# A nanobody against a Gimesia Knr4/Smi1-like protein

The starting design was a 112-residue nanobody that sat against a loop-rich face of its target, a Knr4/Smi1-like domain-containing protein from Gimesia.

Target: MLSEYLLLSDQMRPGYSASLGSANVASEKEFLQEHKTLPDFFIRLYSEVEGTRAGIEDQSLMDFLPGYRLIHWAELRDCCETCHKILGIDGYYPFLANYSSDFYCWKDGAVYDVSHDCPTPTLIHHSVADFLKTICGCYTSGVYFLDEDGYLDYDFEQERLLAIKLNPQVDYWLEG

Starting design: EVQLVESGGGLVQAGGSLRLSCVASGITYPLLAMAWYRQPPGNERDWVATIYRRYLYYADSVKGRFTVSRDNAKNTLYLQMNSLEPEDTATYYCWDIFSNIWGQGTLVTVSS

The predicted pose of the binder on its target:
């Protein structure tokens, strides 16, 4: 699922994919026991990686994409509770978190932005495939880059233009 | 070991201003991701503001009135609080997201 994105990430930030941790039999078993009601997307995701570690040694490796970390499976329950408090409904499952209370959420195969100050989720990708194409495209087109201090950053306008092309009929990207 | 100490709390009239400071010690890395939380009397801690690199995030209740900032040379996080309301009365805590270390808190009381 993540192999192309992680390859591109490692080209820019050597050691990035390793920093997400590898699933092993013991941690995968613990995850499945604790999260047995999660959609298959999360089972696939956390069979590949663990997520961004708390207390990571190299802070330049915190972001999965600019401004958002990949939620570690150990914090997933707390993030789900936070999403439920924001929305007042179930069915939106966070997998990316920023450094406040905003998330990218999975719902029925689509990807939504969930902001702490808006009780209405916003569609950003029709599918996980469209999401992965978009973020991989951001690397290959130079929309993602390292800032002067070596931290992952992006060009807002170029991201929007690329995302319009790769996510047809998603109004979120038209309102740049 | 990382240690955070808040200061600048006190009693202030509604409409007034305060500036909180959070000084970090025992760190060997830049303070990239720091947050302010507050705990009103008898309530849970509520998120107030976060600074992450160039990104600033605010709770709706404080947008336009509060400004978070940081001075990396002094290892200090700031919260400038303007147009204070009685509802802003709380103990304010800083949090280093990276190390998951909290300060001891500084009390802000806003009188009507």
């Amino acid at each position: 699922m993540l192999s192309e994105y992680l390859l591109l990430s490692d080209q820019m930030r050597p050691g990035y994919s390793a920093s997400l941790g590898s699933a092993n039999v013991a941690s995968e078993k613990e995850f499945l026991q604790e999260h047995k009601t999660l959609p298959d997307f999360f089972i696939r995701l956390y069979s590949e990686v663990e997520g961004t570690r708390a207390g990571i040694e190299d802070q330049s490796l915190m972001d999965f994409l600019p401004g958002y970390r990949l939620i570690h499976w150990a914090e997933l329950r707390d993030c789900c509770e936070t999403c439920h408090k924001i929305l007042g409904i179930d069915g939106y499952y966070p997998f990316l978190a920023n450094y406040s209370s905003d998330f990218y959420c999975w719902k029925d195969g689509a990807v939504y932005d969930v902001s702490h100050d808006c009780p209405t989720p916003t569609l950003i990708h029709h599918s996980v495939a469209d999401f992965l194409k978009t973020i991989c495209g951001c690397y290959t087109s130079g929309v993602y880059f390292l800032d002067e201090d070596g931290y992952l950053d992006y060009d807002f306008e170029q991201e929007r233009l690329l995302a319009i092309k790769l996510n047809p009929q998603v109004d979120y990207w038209l309102e740049g | 070991e990382v240690q955070l100490v808040e200061s600048g709390g006190g009693l202030v009239q509604a409409g007034g201003s305060l500036r909180l400071s959070c000084v970090a010690s025992g760190i060997t890395y830049p303070l990239l991701a720091m947050a302010w939380y507050r705990q009103p009397p008898g309530n849970e801690r509520d998120w107030v503001a976060t600074i992450y690199r160039r990104y600033l995030y605010y709770a709706d209740s404080v947008k336009g009135r509060f400004t978070v900032s940081r001075d990396n040379a002094k290892n200090t996080l700031y919260l400038q609080m303007n147009s204070l309301e009685p509802e802003d009365t709380a103990t304010y805590y800083c949090w280093d997201i990276f190390s998951n270390i909290w300060g001891q808190g500084t009390l802000v009381t806003v009188s009507s």

With each chain numbered sequentially, the binder's CDR2 placed T50 and Y52 against target Y99, and R53 and R54 among the target's acidic D63, D147 and D153. L32 in CDR1 and F98 in CDR3 both met target Q59, while framework W47 rested on target S100 and H116.

All structures and binding effects here, however plausible, were computed rather than measured. Each design was made from the best so far, the incumbent, and compared with it.

## I97→F

The I97→F design was predicted to associate with the target far more readily than the starting nanobody. In CDR3, isoleucine had only grazed target Y99, whereas phenylalanine packed against both Y99 and R69. A flat ring suits tyrosine and arginine neighbours, which probably outweighed binder T50 losing its hold on Y99. The change was kept.

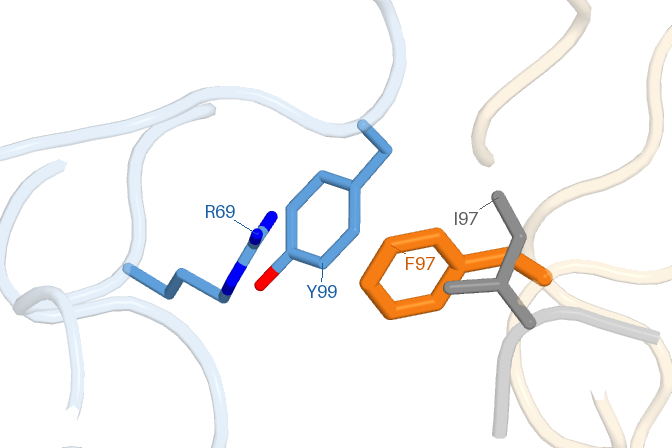
I97→F beside target R69 and Y99, with the old side chain gray, the new one orange and target residues blue. Each close-up shows one of several predicted models, with close polar atoms joined by dashes; some don't hold up in repeat predictions, and the text doesn't count them.

## Y29→R

Y29→R appeared to have no real effect on predicted binding. The CDR1 tyrosine had brushed target Q59; arginine lay against it and hydrogen-bonded to the backbone of target I56. These added contacts brought no evident benefit, and Y29 stayed.

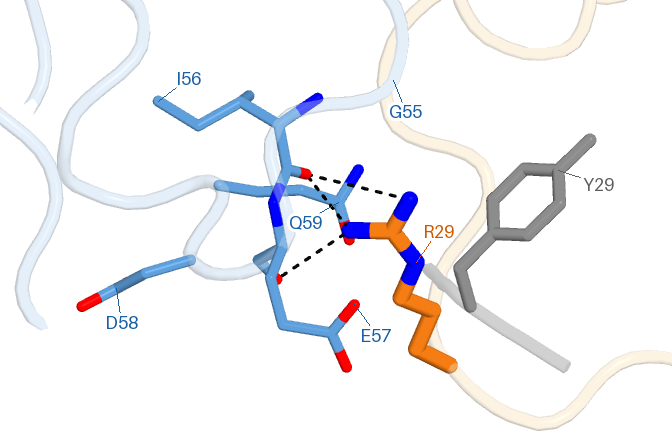
Y29→R beside the target stretch from G55 to Q59.

## F98→A

Relative to the incumbent, F98→A made the modelled interaction stronger. The ring had covered target G55, I56 and Q59. Alanine still touched Q59 and formed a main-chain hydrogen bond with I56, while binder T50 recovered its contacts with target Y99. Removing bulk may have let the backbones approach, repaying the loss of the salt bridge from binder R53 to target D63. This design became the incumbent.

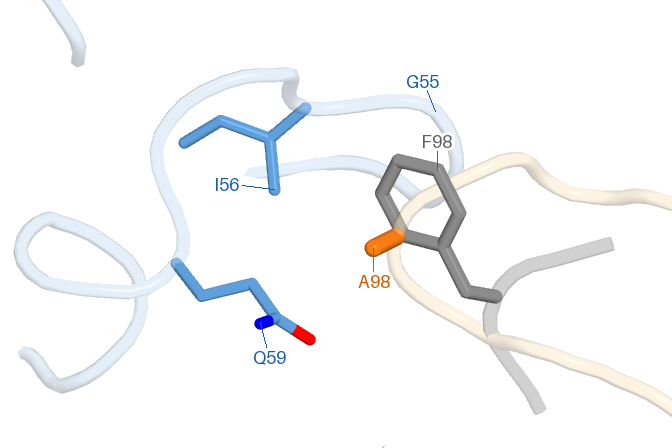
F98→A with target G55, I56 and Q59.

## A98→L

With A98→L, the predicted affinity fell. Leucine lay on target G55, I56 and Q59 much as phenylalanine had, and the main-chain hydrogen bond disappeared. Nearby, binder W95 lost target A54 and binder F97 lost target R53, suggesting that bulk here propped CDR3 away from the target loop. Alanine was retained.

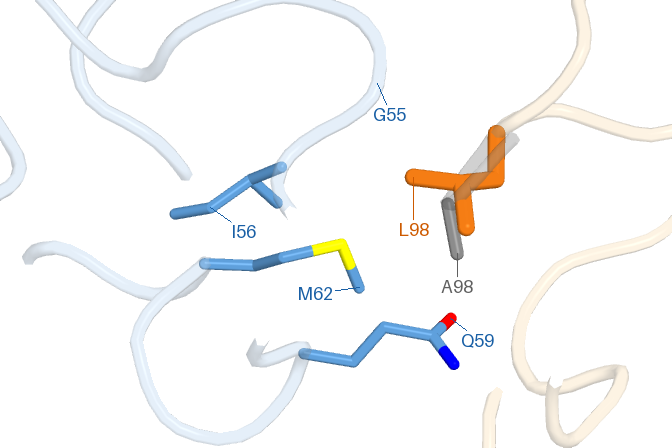
A98→L with target G55, I56, Q59 and M62.

## Y55→A/Y57→S/F97→L

Against the incumbent, Y55→A/Y57→S/F97→L ranked far lower for predicted binding. No reliable placement emerged, so only the old contacts could be read. Binder Y55 had been marginal and Y57 had leaned on target S100, but F97 had nestled among target R53, A54, I56, M62, R69 and Y99. Losing that ring was a plausible cause, though the changes could not be separated. None was kept.

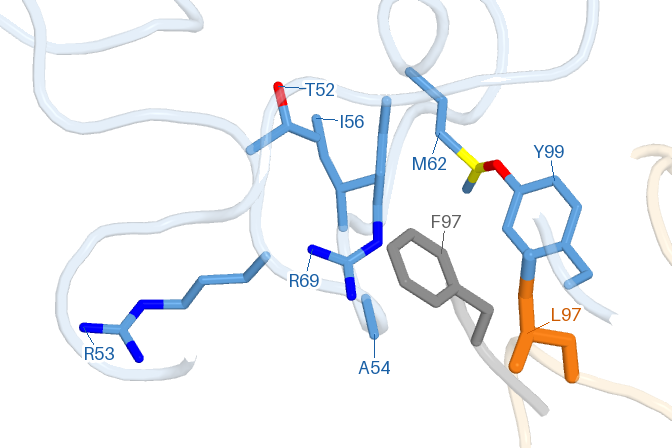
F97→L among target T52, R53, A54, I56, M62, R69 and Y99.

## F97→I

The F97→I design was expected to associate far less readily than the incumbent. This reversion alone left the binder without a convincing position on the target. Phenylalanine had combined broad packing with a main-chain hydrogen bond to target G55, and a shorter, branched side chain presumably could not fill the same space. F97 stayed.

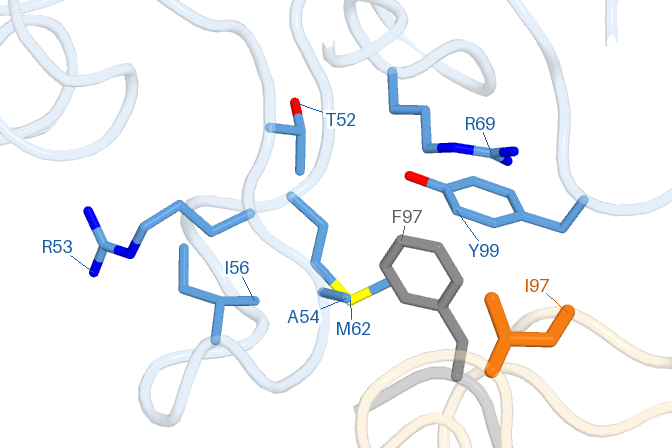
F97→I amid target residues including I56, M62, R69 and Y99.

## L32→S/A33→P/F97→I

L32→S/A33→P/F97→I appeared to impair modelled binding severely. In CDR1, serine exchanged leucine's packing on target Q59 and Y151 for a backbone hydrogen bond to Q59, and proline added target M62 to alanine's contact with Y99. Isoleucine merely skimmed target A54, G55 and Y99. Since F97→I had been so costly alone, this discarded design said little about the CDR1 changes.

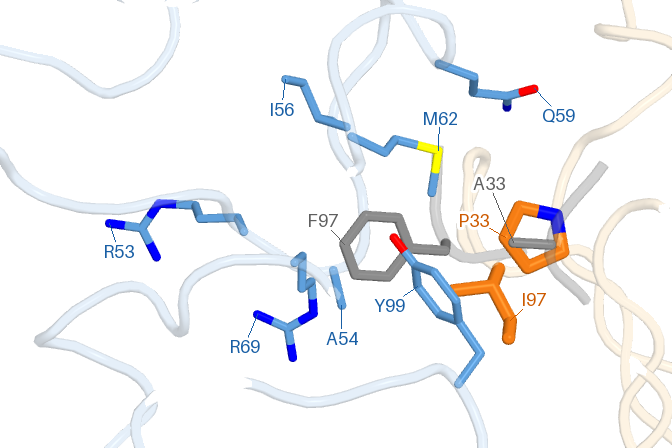
F97→I and A33→P with target residues including Q59, M62, R69 and Y99.

## Y52→L

Compared with the incumbent, Y52→L made the predicted interaction weaker. The CDR2 tyrosine had touched target M62, D63, G67 and Y99 and hydrogen-bonded to D63; leucine reached only Y99. The loss of either the ring or its hydroxyl could have been responsible, and the change was dropped.

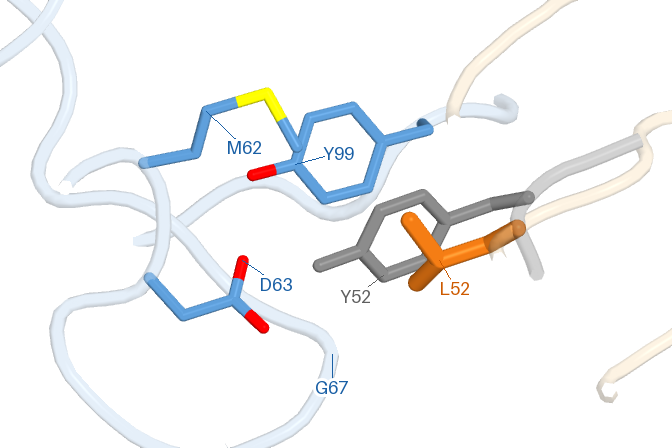
Y52→L with target M62, D63, G67 and Y99.

## Y52→F

With Y52→F, the computed affinity fell. Phenylalanine preserved the ring yet, like leucine, held only target Y99. That pointed to the hydroxyl, whose bond to the carboxylate of target D63 probably also positioned the ring for wider packing. Y52 remained.

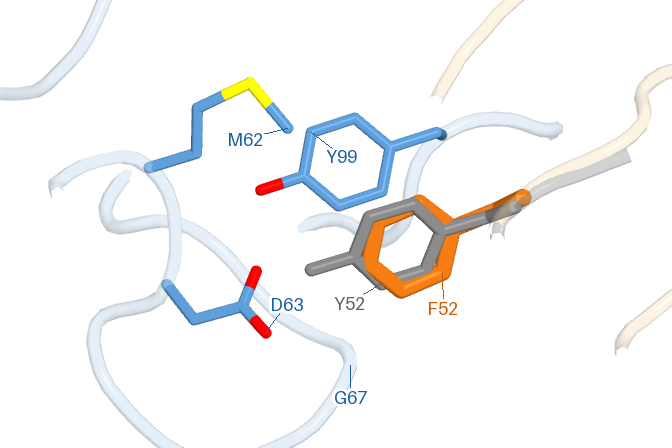
Y52→F with target M62, D63, G67 and Y99.

## L32→V

The L32→V design ranked about level with the incumbent for predicted binding. Valine met target Q59 and Y151 just as leucine had, so a smaller aliphatic side chain seemed sufficient there. The incumbent stood.

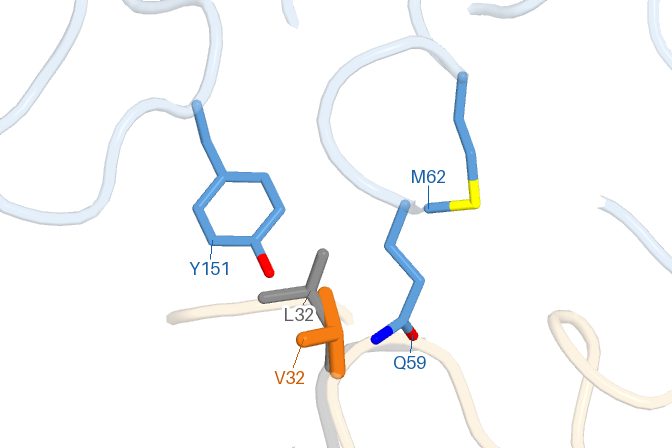
L32→V near target Q59, M62 and Y151.

## P30→D

The P30→D design was predicted to associate about as readily as the incumbent. Both residues hydrogen-bonded to target Q59 through the CDR1 backbone, which may explain why the side chain mattered so little. The change was not adopted.

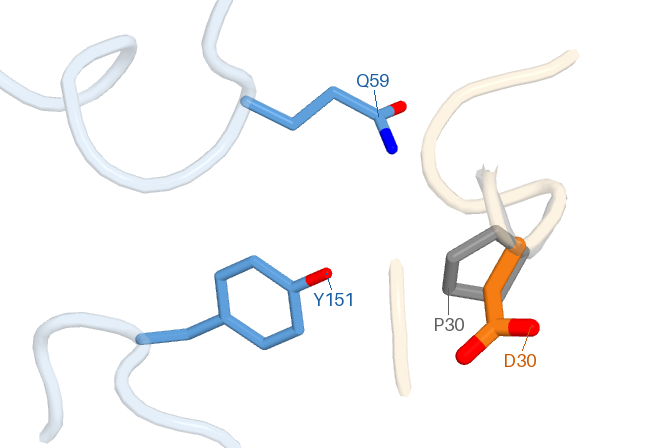
P30→D near target Q59 and Y151.

## T50→P/Y52→I/N100→S

T50→P/Y52→I/N100→S appeared to damage predicted binding badly, and gave no dependable arrangement of the complex. Binder T50 had bonded to the backbone of target Y99, binder Y52 had bonded to target D63, and N100 in CDR3 had rested on target A54. Removing the CDR2 hydroxyls and constraining the chain with proline could each have contributed. All were discarded.

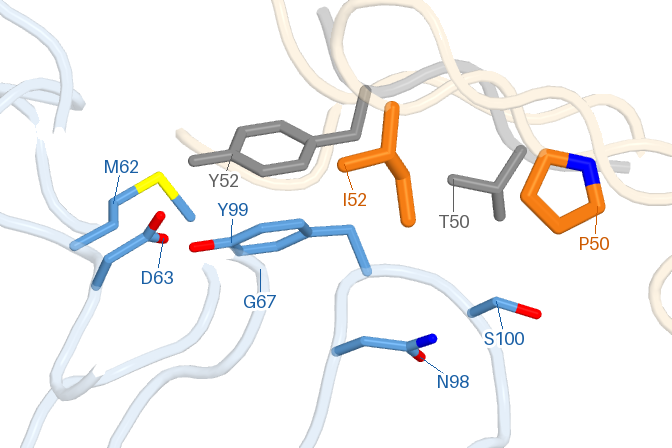
Y52→I and T50→P with target M62, D63, G67, N98, Y99 and S100.

## Y55→N

Relative to the incumbent, Y55→N made the modelled interaction neither clearly stronger nor weaker. The CDR2 tyrosine had scarcely reached target D153 and Y154, and asparagine made no lasting contact, so there was apparently little to lose. The incumbent was unchanged.

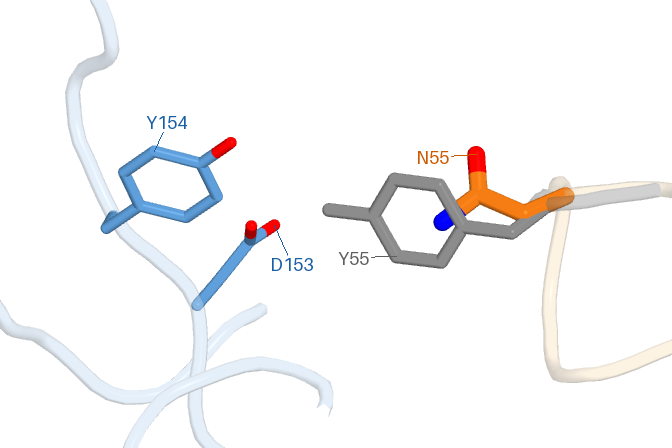
Y55→N beside target D153 and Y154.

## N100→R

With N100→R, the predicted affinity rose. Arginine kept asparagine's contact with target A54, hydrogen-bonded to the backbone of target T52 and formed a salt bridge with E75 on a target helix. Its reach and charge seemingly outweighed both the nearby positive charge of target R69 and some lost packing by binder Y52. R100 was carried forward.

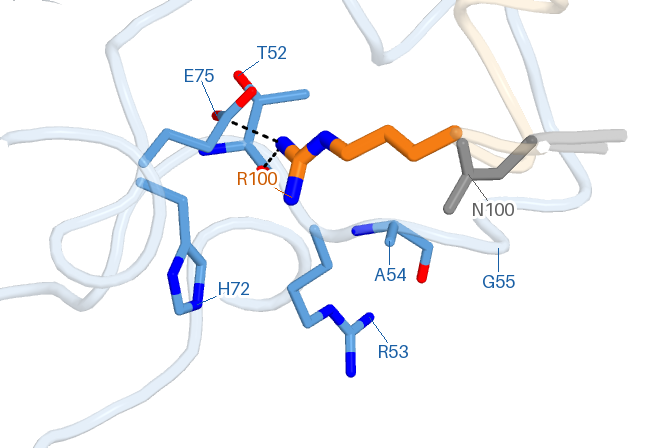
N100→R with target T52 to G55, H72 and E75.

## T50→V

Set against the incumbent, T50→V ranked far lower for predicted binding. Valine has nearly threonine's shape, with a methyl in place of the hydroxyl. It still packed against target Y99 but lost the hydrogen bond to that residue's backbone, implying that the bond was what mattered most here. Valine was rejected.

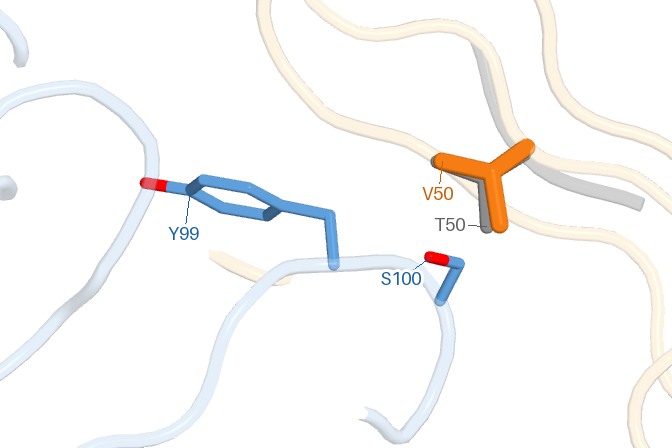
T50→V beside target Y99 and S100.

## P30→D/L32→I/T50→S

The P30→D/L32→I/T50→S design was predicted to associate more readily than the incumbent, and replaced it. Aspartate kept the backbone bond to target Q59, and isoleucine kept the packing on target Q59 and Y151. Serine gave up threonine's packing on target Y99 but preserved the hydrogen bond. Such similar contacts did not explain the gain, and no single change could be credited.

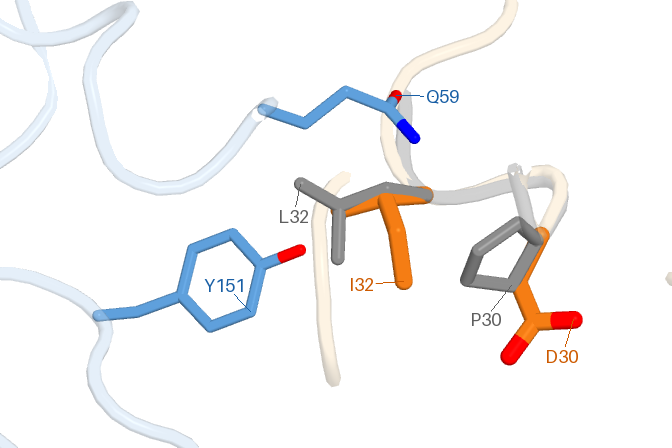
L32→I and P30→D with target Q59 and Y151.

## Y29→R/A98→F/R100→Q

Y29→R/A98→F/R100→Q appeared to impair computed binding greatly. Arginine only brushed target D58 and Q59, where tyrosine had rested on Q59. Phenylalanine spread over target G55, I56, E57, Q59 and M62, keeping the main-chain bond that alanine by then made to G55. Glutamine reduced the salt bridge with target E75 to a hydrogen bond and lost target T52. Added bulk and lost charge were both plausible causes, and the design was set aside.

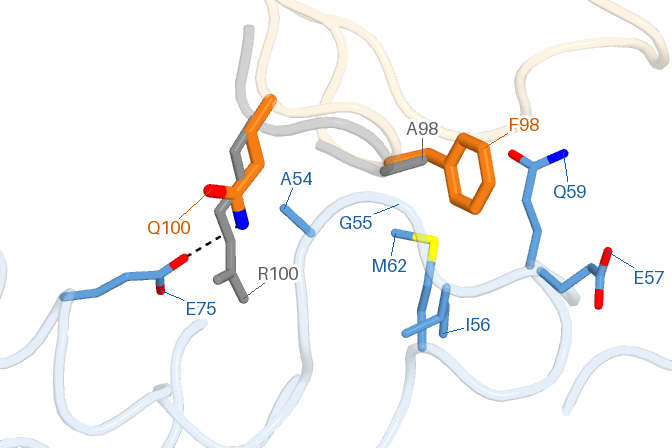
A98→F and R100→Q with target residues including G55, I56, Q59 and E75.

## The final design and what the target wants

The best design overall was P30→D/L32→I/T50→S/I97→F/F98→A/N100→R, which was predicted to bind far better than the start and had a confidently modelled interface.

Final design: EVQLVESGGGLVQAGGSLRLSCVASGITYDLIAMAWYRQPPGNERDWVASIYRRYLYYADSVKGRFTVSRDNAKNTLYLQMNSLEPEDTATYYCWDFASRIWGQGTLVTVSS

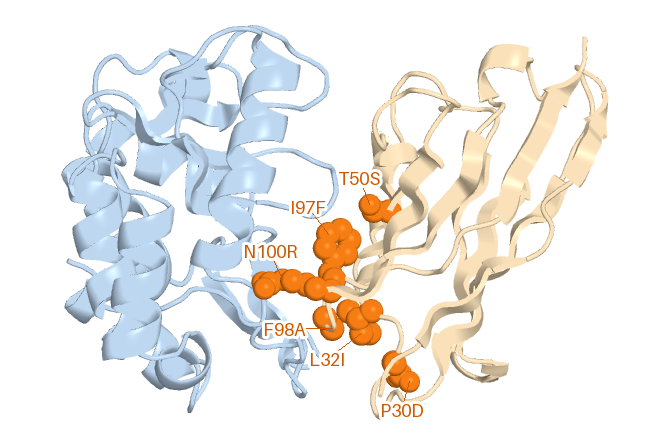
The final complex, with the target pale blue, the binder pale orange and side chains that differ from the start as orange spheres.

In the binder's CDR3, the predictions favored an aromatic ring at 97 against target R69 and Y99, a small residue at 98 beside the target's G55–I56 backbone, and a long, positive side chain at 100 reaching target E75. In CDR2 they favored a small hydroxyl-bearing residue at 50 for the backbone of target Y99, and tyrosine at 52 for target D63. Binder R53 and R54 paired with the acidic patch at target D147 and D153, but their importance was never tested.

Binder position 32 accepted leucine, valine or isoleucine, and 29, 30 and 55 tolerated the single changes tried. The predictions argued against an aliphatic residue at 97, bulk at 98, and removing the hydroxyl at 50 or 52, even when the replacement had almost the same shape.